# Mutating a minibinder against Schistosoma VDAC1

The target is voltage-dependent anion-selective channel protein 1 from Schistosoma.

Target sequence: MFFKSAIPDLSPSFVFNYQGYLVGADVKLDCTNQILQKANFSVGYTVQDFSFHGLITNWGKQFSASIFQRITDRLHIAGSITWKRVPDETVWAVGSQYILDNQKKHSVKLRLDHLNQISLALQHIYQKVFN

Starting binder sequence: QPYDALDDLLFLLFLSDDDDVDAILPKLANAFRAQNGDDVEATFVRIRFDDDDDDDDDTDITIRIFILKSKDTTIIYIQITIKFN

Modelled complex:
Amino acid sequence: MFFKSAIPDLSPSFVFNYQGYLVGADVKLDCTNQILQKANFSVGYTVQDFSFHGLITNWGKQFSASIFQRITDRLHIAGSITWKRVPDETVWAVGSQYILDNQKKHSVKLRLDHLNQISLALQHIYQKVFN
Amino acid sequence: QPYDALDDLLFLLFLSDDDDVDAILPKLANAFRAQNGDDVEATFVRIRFDDDDDDDDDTDITIRIFILKSKDTTIIYIQITIKFN
């Protein structure tokens, strides 16, 4: 019959977006042990048909860089690479997205990565329109 | 329609592995809230089919489901990933 102290963990996050720049940070605190369990940092930059994203996770031991390009209004491509230090590993993925309709409510995405994984995603936006 | 930061973030989520999801989801929620108002609910579900029944092909299947809901708009995202060894 032991005590249980209900001290919740805190997971504050901050996202700041300004003129195509994006900066984000998030942390997770184990308040019971007063330990910082996780801290992540991200940056992004969007100009015209390109978007870039950088992510630092795992206490600076993992870096991700991503680039997105809009080939046409309906066809978008992207690639990402992640460098991990513990264990040493390089992870990559490439992908594409195709928008299926003129209202941009339906899209399909395809990904291929370094682990011989094939991913398919379907995205649907439902809007209650009208008055 | 203006270039959607939300669409880019959904594509980024699609490209990212599970370790990076926690860093991307707050950005998705913020972008969705900026477009759709205050009452936003986000659901992220991950299902792995590891074949507890042991298979000879050692095929792993993972499904991610991500749903963003507001009063007027719902985004449904379903992803299937298949790994062959």

All structures and binding effects here are computed, and only experiments could confirm them.

## Candidate 1

Problem: Is predicted binding preserved when the starting binder receives Phe14Leu and Phe84Asp?

Solution: Yes, essentially preserved. In the first helix, Leu14 still meets target Lys109 and Arg111 but loses the ring's contacts with Leu110, Ser119 and Ala121. Extra packing by binder Leu15 may compensate. Position 84 has little contact to lose. The starting design remains the current lead.

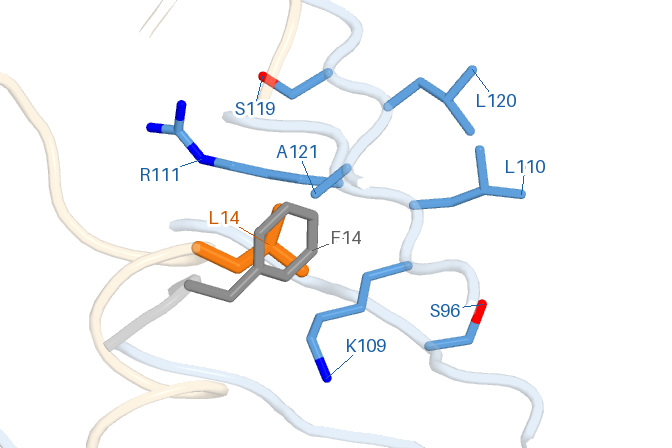
Phe14Leu near target Lys109, Arg111 and Ala121, with the old side chain gray, the new one orange and target residues blue. The close-ups each come from a single predicted structure, whose polar contacts are dashed; some don't hold up in repeat predictions, and the text doesn't count them.

## Candidate 2

Problem: Is the predicted effect of Leu12Pro with Pro26Ser enhancing, neutral, or detrimental?

Solution: Strongly detrimental. Binder Leu12 packs against target His53 and Phe68, and Pro26 against target Ser13; neither replacement holds a contact. Proline lacks a backbone NH and may also distort the first helix. Neither mutation is kept.

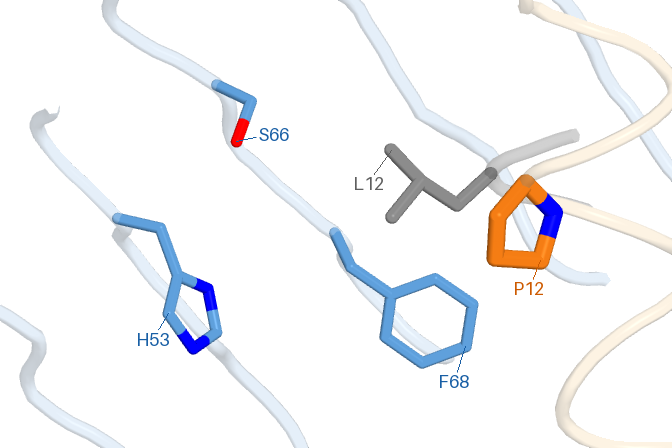
Leu12Pro beside target His53, Ser66 and Phe68.

## Candidate 3

Problem: Might the Lys27Phe, Gln79Leu and Thr81Gln variant be expected to bind more poorly?

Solution: Yes, much poorer binding is expected. In the second helix, Phe27 gives up lysine's hydrogen bond to target Ser42. On the third strand, Leu79 gains packing, but Gln81 loses threonine's hydrogen bond to target Ser119. The binder also shifts, and its Asp19 salt bridge to target Lys84 breaks. These polar losses may outweigh the gain, and the lead stays.

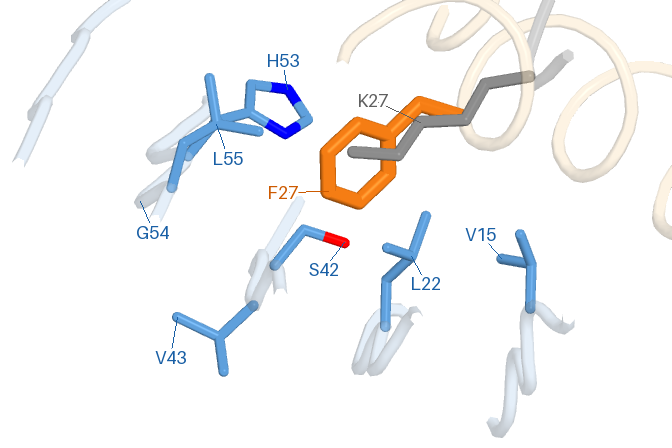
Lys27Phe with target Val15, Leu22 and Ser42.

## Candidate 4

Problem: Does predicted binding hold up with Asp8Ala and Leu12Val?

Solution: No, it is reduced. Binder Asp8 hydrogen-bonds to target Ser51 and forms a salt bridge with Arg70, whereas alanine only touches Phe68. The shorter Val12 retains target His53 but misses Phe68. Trimming both helix residues plausibly loosens this patch, so the lead is unchanged.

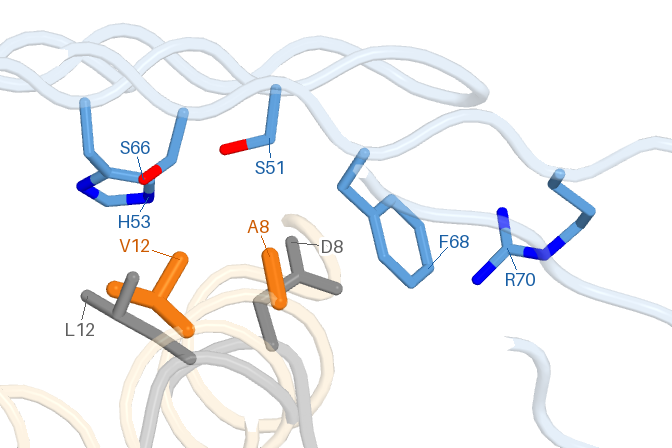
Asp8Ala and Leu12Val facing target Ser51, His53, Phe68 and Arg70.

## Candidate 5

Problem: Classify the predicted effect of Phe14Tyr, Asp72Gln and Thr73Leu: enhancing, neutral, or detrimental?

Solution: Detrimental, by a wide margin. Tyr14 keeps the ring's packing and hydrogen-bonds to the target backbone at Lys109, Arg111 and Ser119. Gln72 preserves backbone pairing with target Lys128, while Leu73 loosens the contact with Gln127. The contacts do not explain so large a drop, and the candidate is discarded.

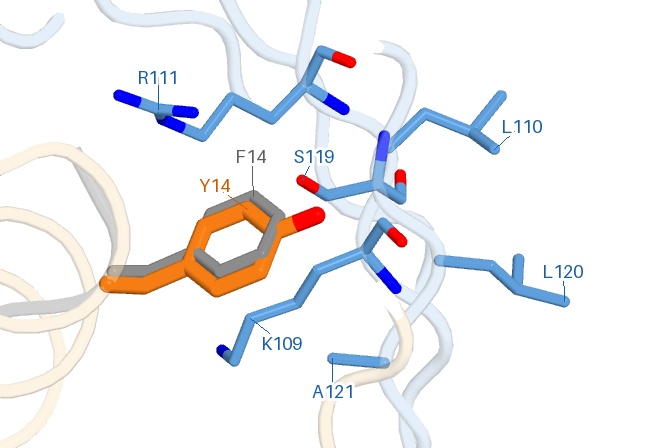
Phe14Tyr among target Lys109, Arg111 and Ser119.

## Candidate 6

Problem: Should Leu12Met with Ile76Arg be expected to weaken binding?

Solution: No; predicted binding is similar. Flexible, hydrophobic Met12 keeps leucine's contacts with target His53 and Phe68 and adds Leu55. Position 76 pairs with target His124 through its backbone, which arginine can do equally well. The lead does not change.

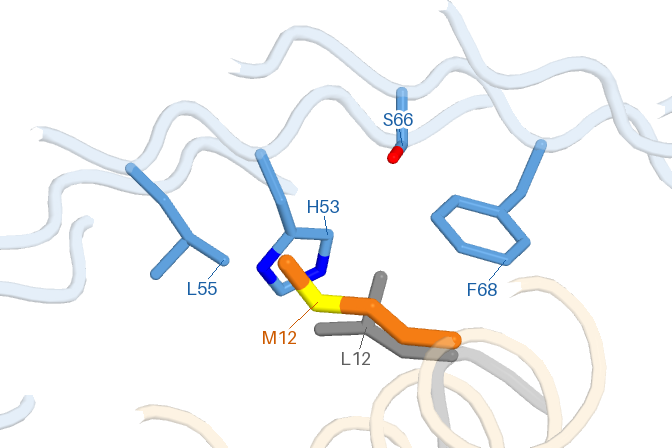
Leu12Met against target His53, Leu55 and Phe68.

## Candidate 7

Problem: Is predicted binding preserved in the Ser16Ala, Pro26Ala and Lys27Leu variant?

Solution: Yes, it is about the same. Binder loop position 16 only grazes target Arg111 either way. Ala26 trades target Ser13 for Asp26. Leu27 loses the hydrogen bond to target Ser42 but packs on Val15 and Gly24, so that bond appears dispensable. The starting design still leads.

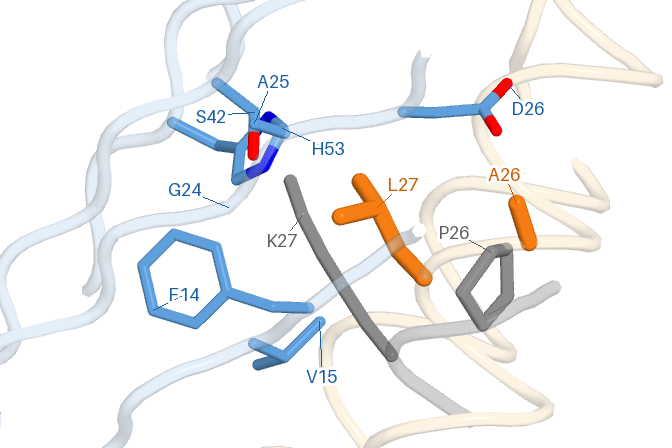
Lys27Leu and Pro26Ala near target Val15, Gly24, Asp26 and Ser42.

## Candidate 8

Problem: Are Asp8Leu, Leu12Tyr and Asp20Tyr together predicted to be enhancing, neutral, or detrimental?

Solution: Detrimental. Leu8 touches target Phe68 but cannot make aspartate's bonds to Ser51 and Arg70. Tyr12 leaves target His53 and Phe68, and Tyr20 loses Leu55 and the hydrogen bonds to Gln62 and Ser64. Added bulk brings little packing here, and none of the three is retained.

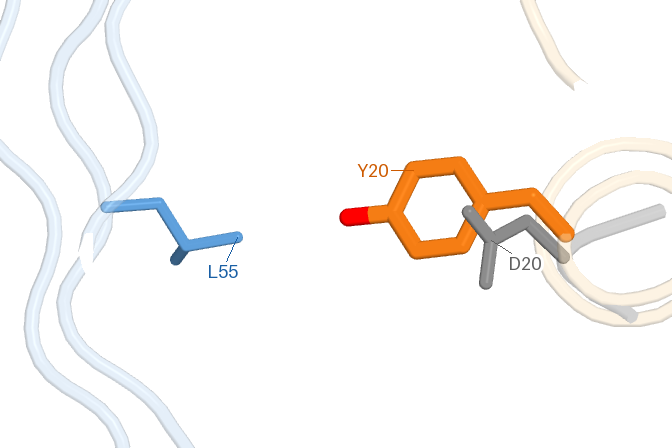
Asp20Tyr near target Leu55, with the old binder laid onto the new pose.

## Candidate 9

Problem: Might the Leu12Ala, Ala23Ser and Lys83Glu variant bind more poorly in the model?

Solution: Yes, poorer binding is expected. Ala12 no longer reaches target His53 or Phe68, and polar Ser23 loses alanine's fit against Asn40 and Leu55. Glu83 rests on target Gln117 as lysine does, making lost helix packing the likelier cause. The lead stands.

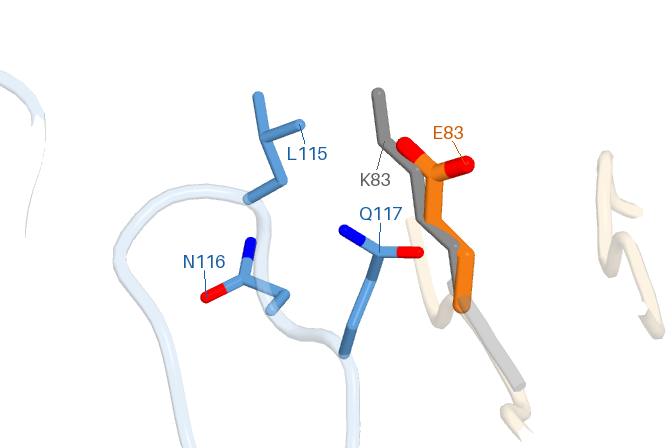
Lys83Glu beside target Leu115, Asn116 and Gln117.

## Candidate 10

Problem: Does predicted binding survive Asn30Tyr and Ile75Phe?

Solution: No, it is greatly reduced. Tyr30 expands a glancing contact with target Val15 into packing that includes Asn17 and Leu22. Phe75 keeps target Ile125 and adds Gln123, while binder Tyr77 loses Lys109. The contacts offer no clear cause, though a ring may suit the paired strand less than β-branched isoleucine. Both mutations are dropped.

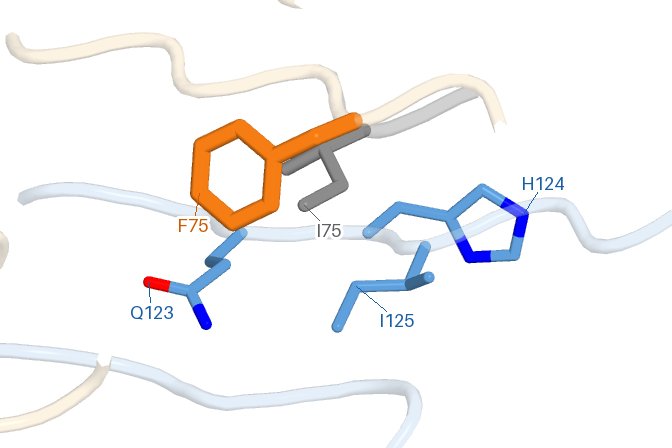
Ile75Phe alongside target Gln123, His124 and Ile125.

## Candidate 11

Problem: Classify the predicted effect of Pro26Arg with Tyr77Met: enhancing, neutral, or detrimental?

Solution: Enhancing. Where proline touches target Ser13, Arg26 hydrogen-bonds to Ser11 and lies against the target's oppositely charged Asp26. Met77 keeps tyrosine's contacts with target Lys109 and Ala121 and adds Gln123. Either mutation could be responsible, and the gain comes despite some lost helix packing. This candidate becomes the current lead.

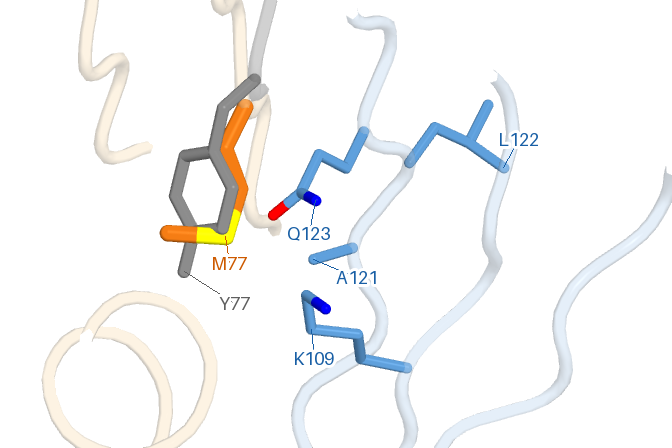
Tyr77Met with target Lys109, Ala121 and Gln123.

## Candidate 12

Problem: Would adding Asp20Thr, Lys27Leu and Ile78Tyr to the current lead be expected to weaken binding?

Solution: No; it is predicted to bind better. Thr20 gives up a hydrogen bond to target Gln62, and Leu27 packs on Ser42 as lysine does. Tyr78 keeps its backbone pairing with target Leu122 and adds packing against His124. That contact may help, but no mutation is tested alone. All three join the current lead.

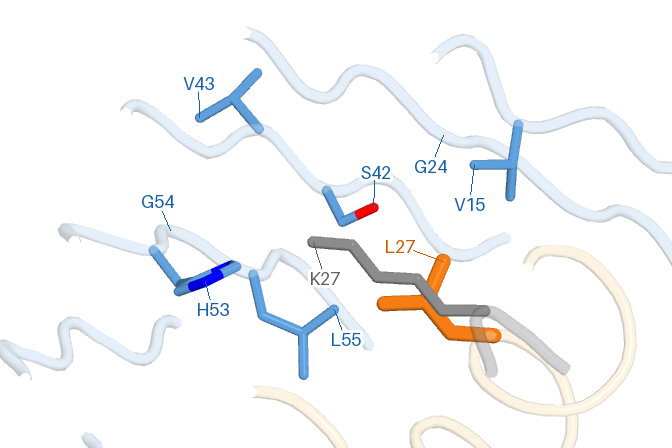
Lys27Leu near target Val15, Ser42 and Leu55.

## Candidate 13

Problem: Is the new lead's predicted binding preserved with Lys71Glu and Lys83Arg?

Solution: Yes, essentially preserved. Binder loop position 71, previously free, gains a backbone hydrogen bond to target Lys128 without evident benefit. Arg83 retains lysine's charge and its packing on target Gln117. Neither is carried forward.

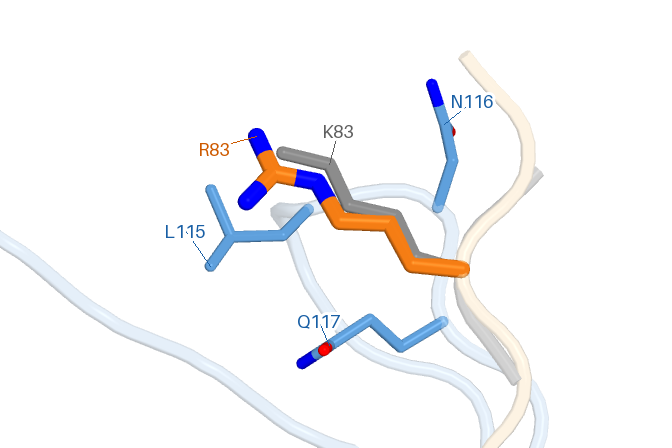
Lys83Arg next to target Leu115, Asn116 and Gln117.

## Candidate 14

Problem: Is the predicted effect of Ser16Ala with Lys83Arg enhancing, neutral, or detrimental?

Solution: Neutral. Binder position 16 bonds to target Arg111 through its backbone, so the serine hydroxyl seems unnecessary. Arg83 adds target Leu115 to its Gln117 contact, to little effect. The lead is unchanged.

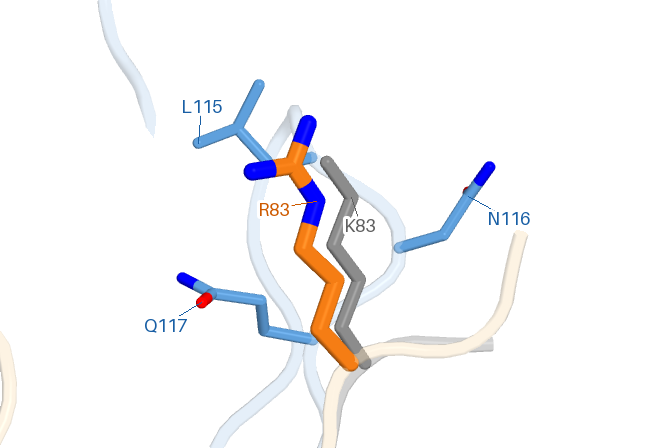
Lys83Arg with target Leu115 and Gln117.

## Candidate 15

Problem: Might the Arg26Glu and Ile75Asn variant be expected to bind more poorly?

Solution: Yes, far poorer binding is expected. In the current lead, binder Arg26 forms a salt bridge with target Asp26; glutamate puts like charges together instead. Asn75 still touches target Ile125 and hydrogen-bonds to Gln123, but is less hydrophobic and less suited to a strand. Both mutations may contribute, and neither is kept.

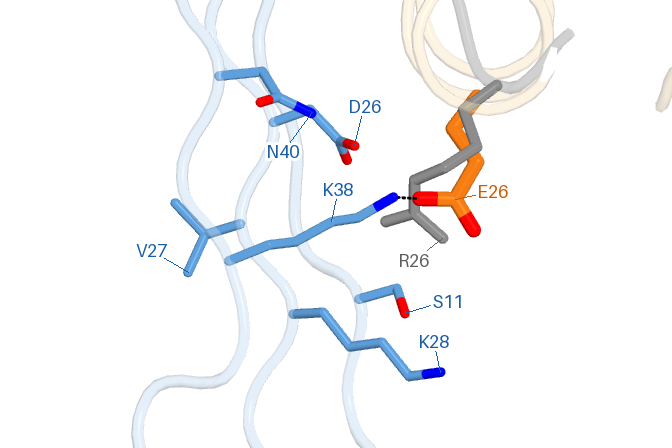
Arg26Glu near target Asp26, Lys28 and Lys38.

## Candidate 16

Problem: Is predicted binding maintained with Arg48Lys, Asp51Ile and Lys83Arg?

Solution: Yes, it is essentially unchanged. Binder positions 48, in the first strand, and 51, in a loop, make no lasting target contact before or after. Arg83 again rests on target Gln117. The current lead stays.

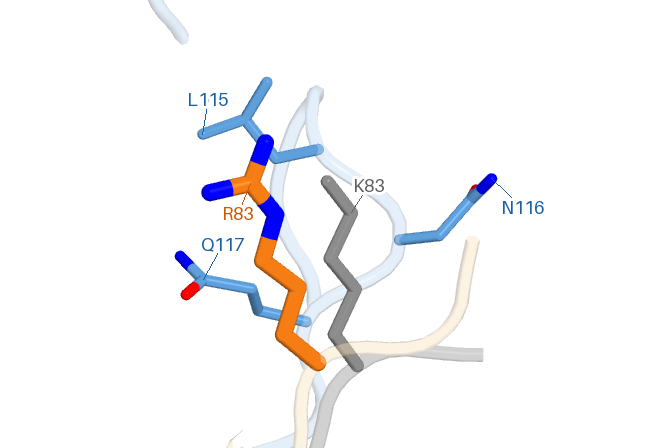
Lys83Arg near target Asn116 and Gln117.

## Candidate 17

Problem: Classify the predicted effect of Leu10Gln, Phe14Tyr and Tyr78Lys: enhancing, neutral, or detrimental?

Solution: Strongly detrimental. Gln10 swaps packing on target Gln123 for a hydrogen bond, and Tyr14 bonds to the backbone of Ser119. Lys78 loses the ring's packing and pairs with target His124 instead of Leu122. The binder shifts, and its Asp72 parts from target Lys128, suggesting that the strand pairing has slipped. The lead stands.

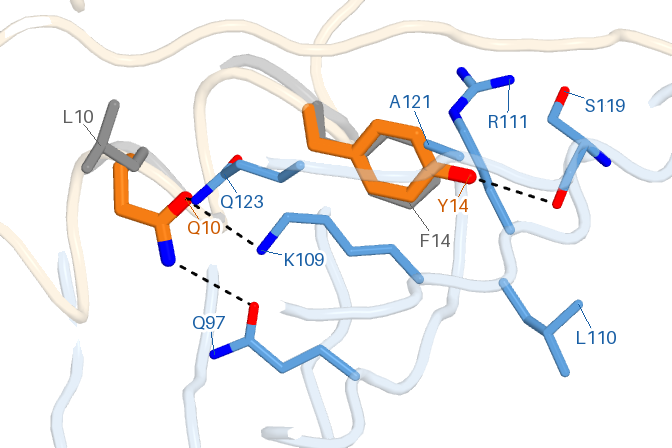
Phe14Tyr and Leu10Gln near target Lys109, Ser119 and Gln123.

## Candidate 18

Problem: Should Asp4Glu with Lys83Arg be expected to weaken binding?

Solution: No; predicted binding is similar. The longer Glu4 packs against target Arg70, which aspartate only brushes, but binder Tyr3 loses target Thr46. Arg83 touches target Leu115 as well as Gln117. These small exchanges leave the current lead in place.

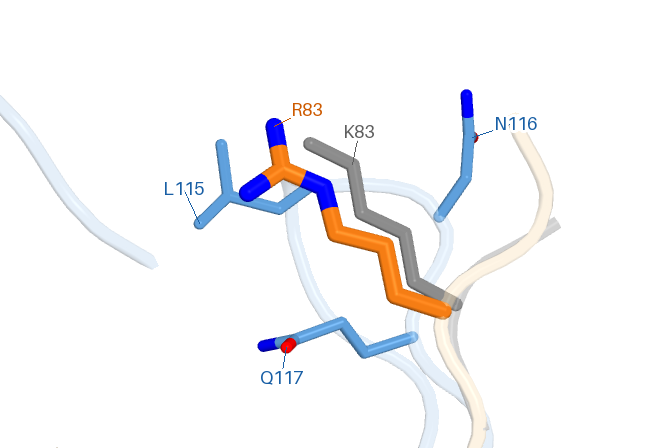
Lys83Arg alongside target Leu115 and Gln117.

## Candidate 19

Problem: Is predicted binding preserved in the Phe14Pro and Asn30Tyr variant?

Solution: Yes, essentially preserved. Pro14 loses most of the ring's packing, keeping target Lys109 and the backbone bond to Arg111. Tyr30 trades a hydrogen bond to target Ser13 for one to Asp26 and packs more widely, which may compensate. Its tolerance here points to Ile75Phe as the problem in candidate 10, although the lead has changed since. Neither mutation is adopted.

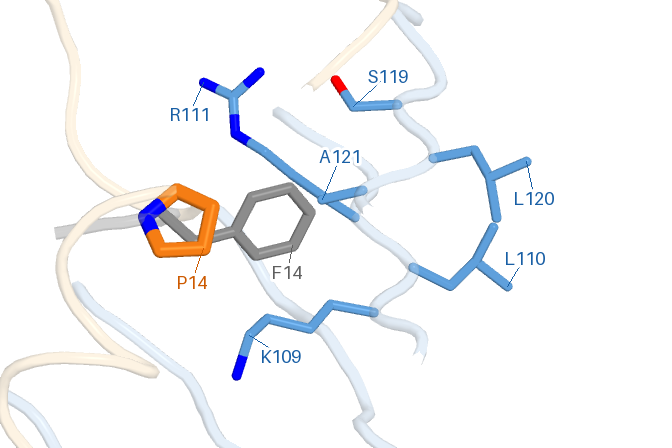
Phe14Pro near target Lys109, Arg111 and Ala121.

## What the predictions favor

The best design is candidate 12, carrying Asp20Thr, Pro26Arg, Lys27Leu, Tyr77Met and Ile78Tyr. It is predicted to bind better than the starting design, and its interface is modelled with confidence.

Final binder sequence: QPYDALDDLLFLLFLSDDDTVDAILRLLANAFRAQNGDDVEATFVRIRFDDDDDDDDDTDITIRIFILKSKDTTIIMYQITIKFN

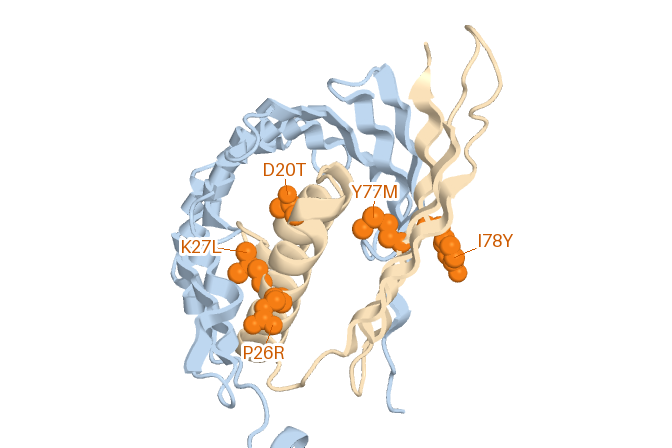
The final complex, with the target pale blue, the binder pale orange and side chains that differ from the start as orange spheres.

The predictions favor a binder strand whose even-numbered residues from 72 to 84 pair by backbone with the target from Lys128 to Asn116. The best design lines it with Ile75, Met77, Tyr78 and Thr81, while positions 76 and 83 accept arginine.

In the first helix, Phe11 and Leu15 supply hydrophobic packing around target Ala78, though neither is varied. Position 12 does best with leucine or methionine against target Phe68, and position 8 with aspartate near Ser51. Position 14 tolerates leucine or proline in the combinations tried, whereas both tyrosine candidates fare badly.

Around the second helix, the models favor complementary charges: binder Arg26 at target Asp26, and binder Asp17, Asp19 and Asp22 at target Lys84 and Lys38. Leucine suits position 27.

Since mutations always come in groups, the cautions are inferences. The predictions argue against an acid at binder position 26, proline, tyrosine or small residues at 12, replacing Asp8 or Ile75, and changes that disturb the strand pairing.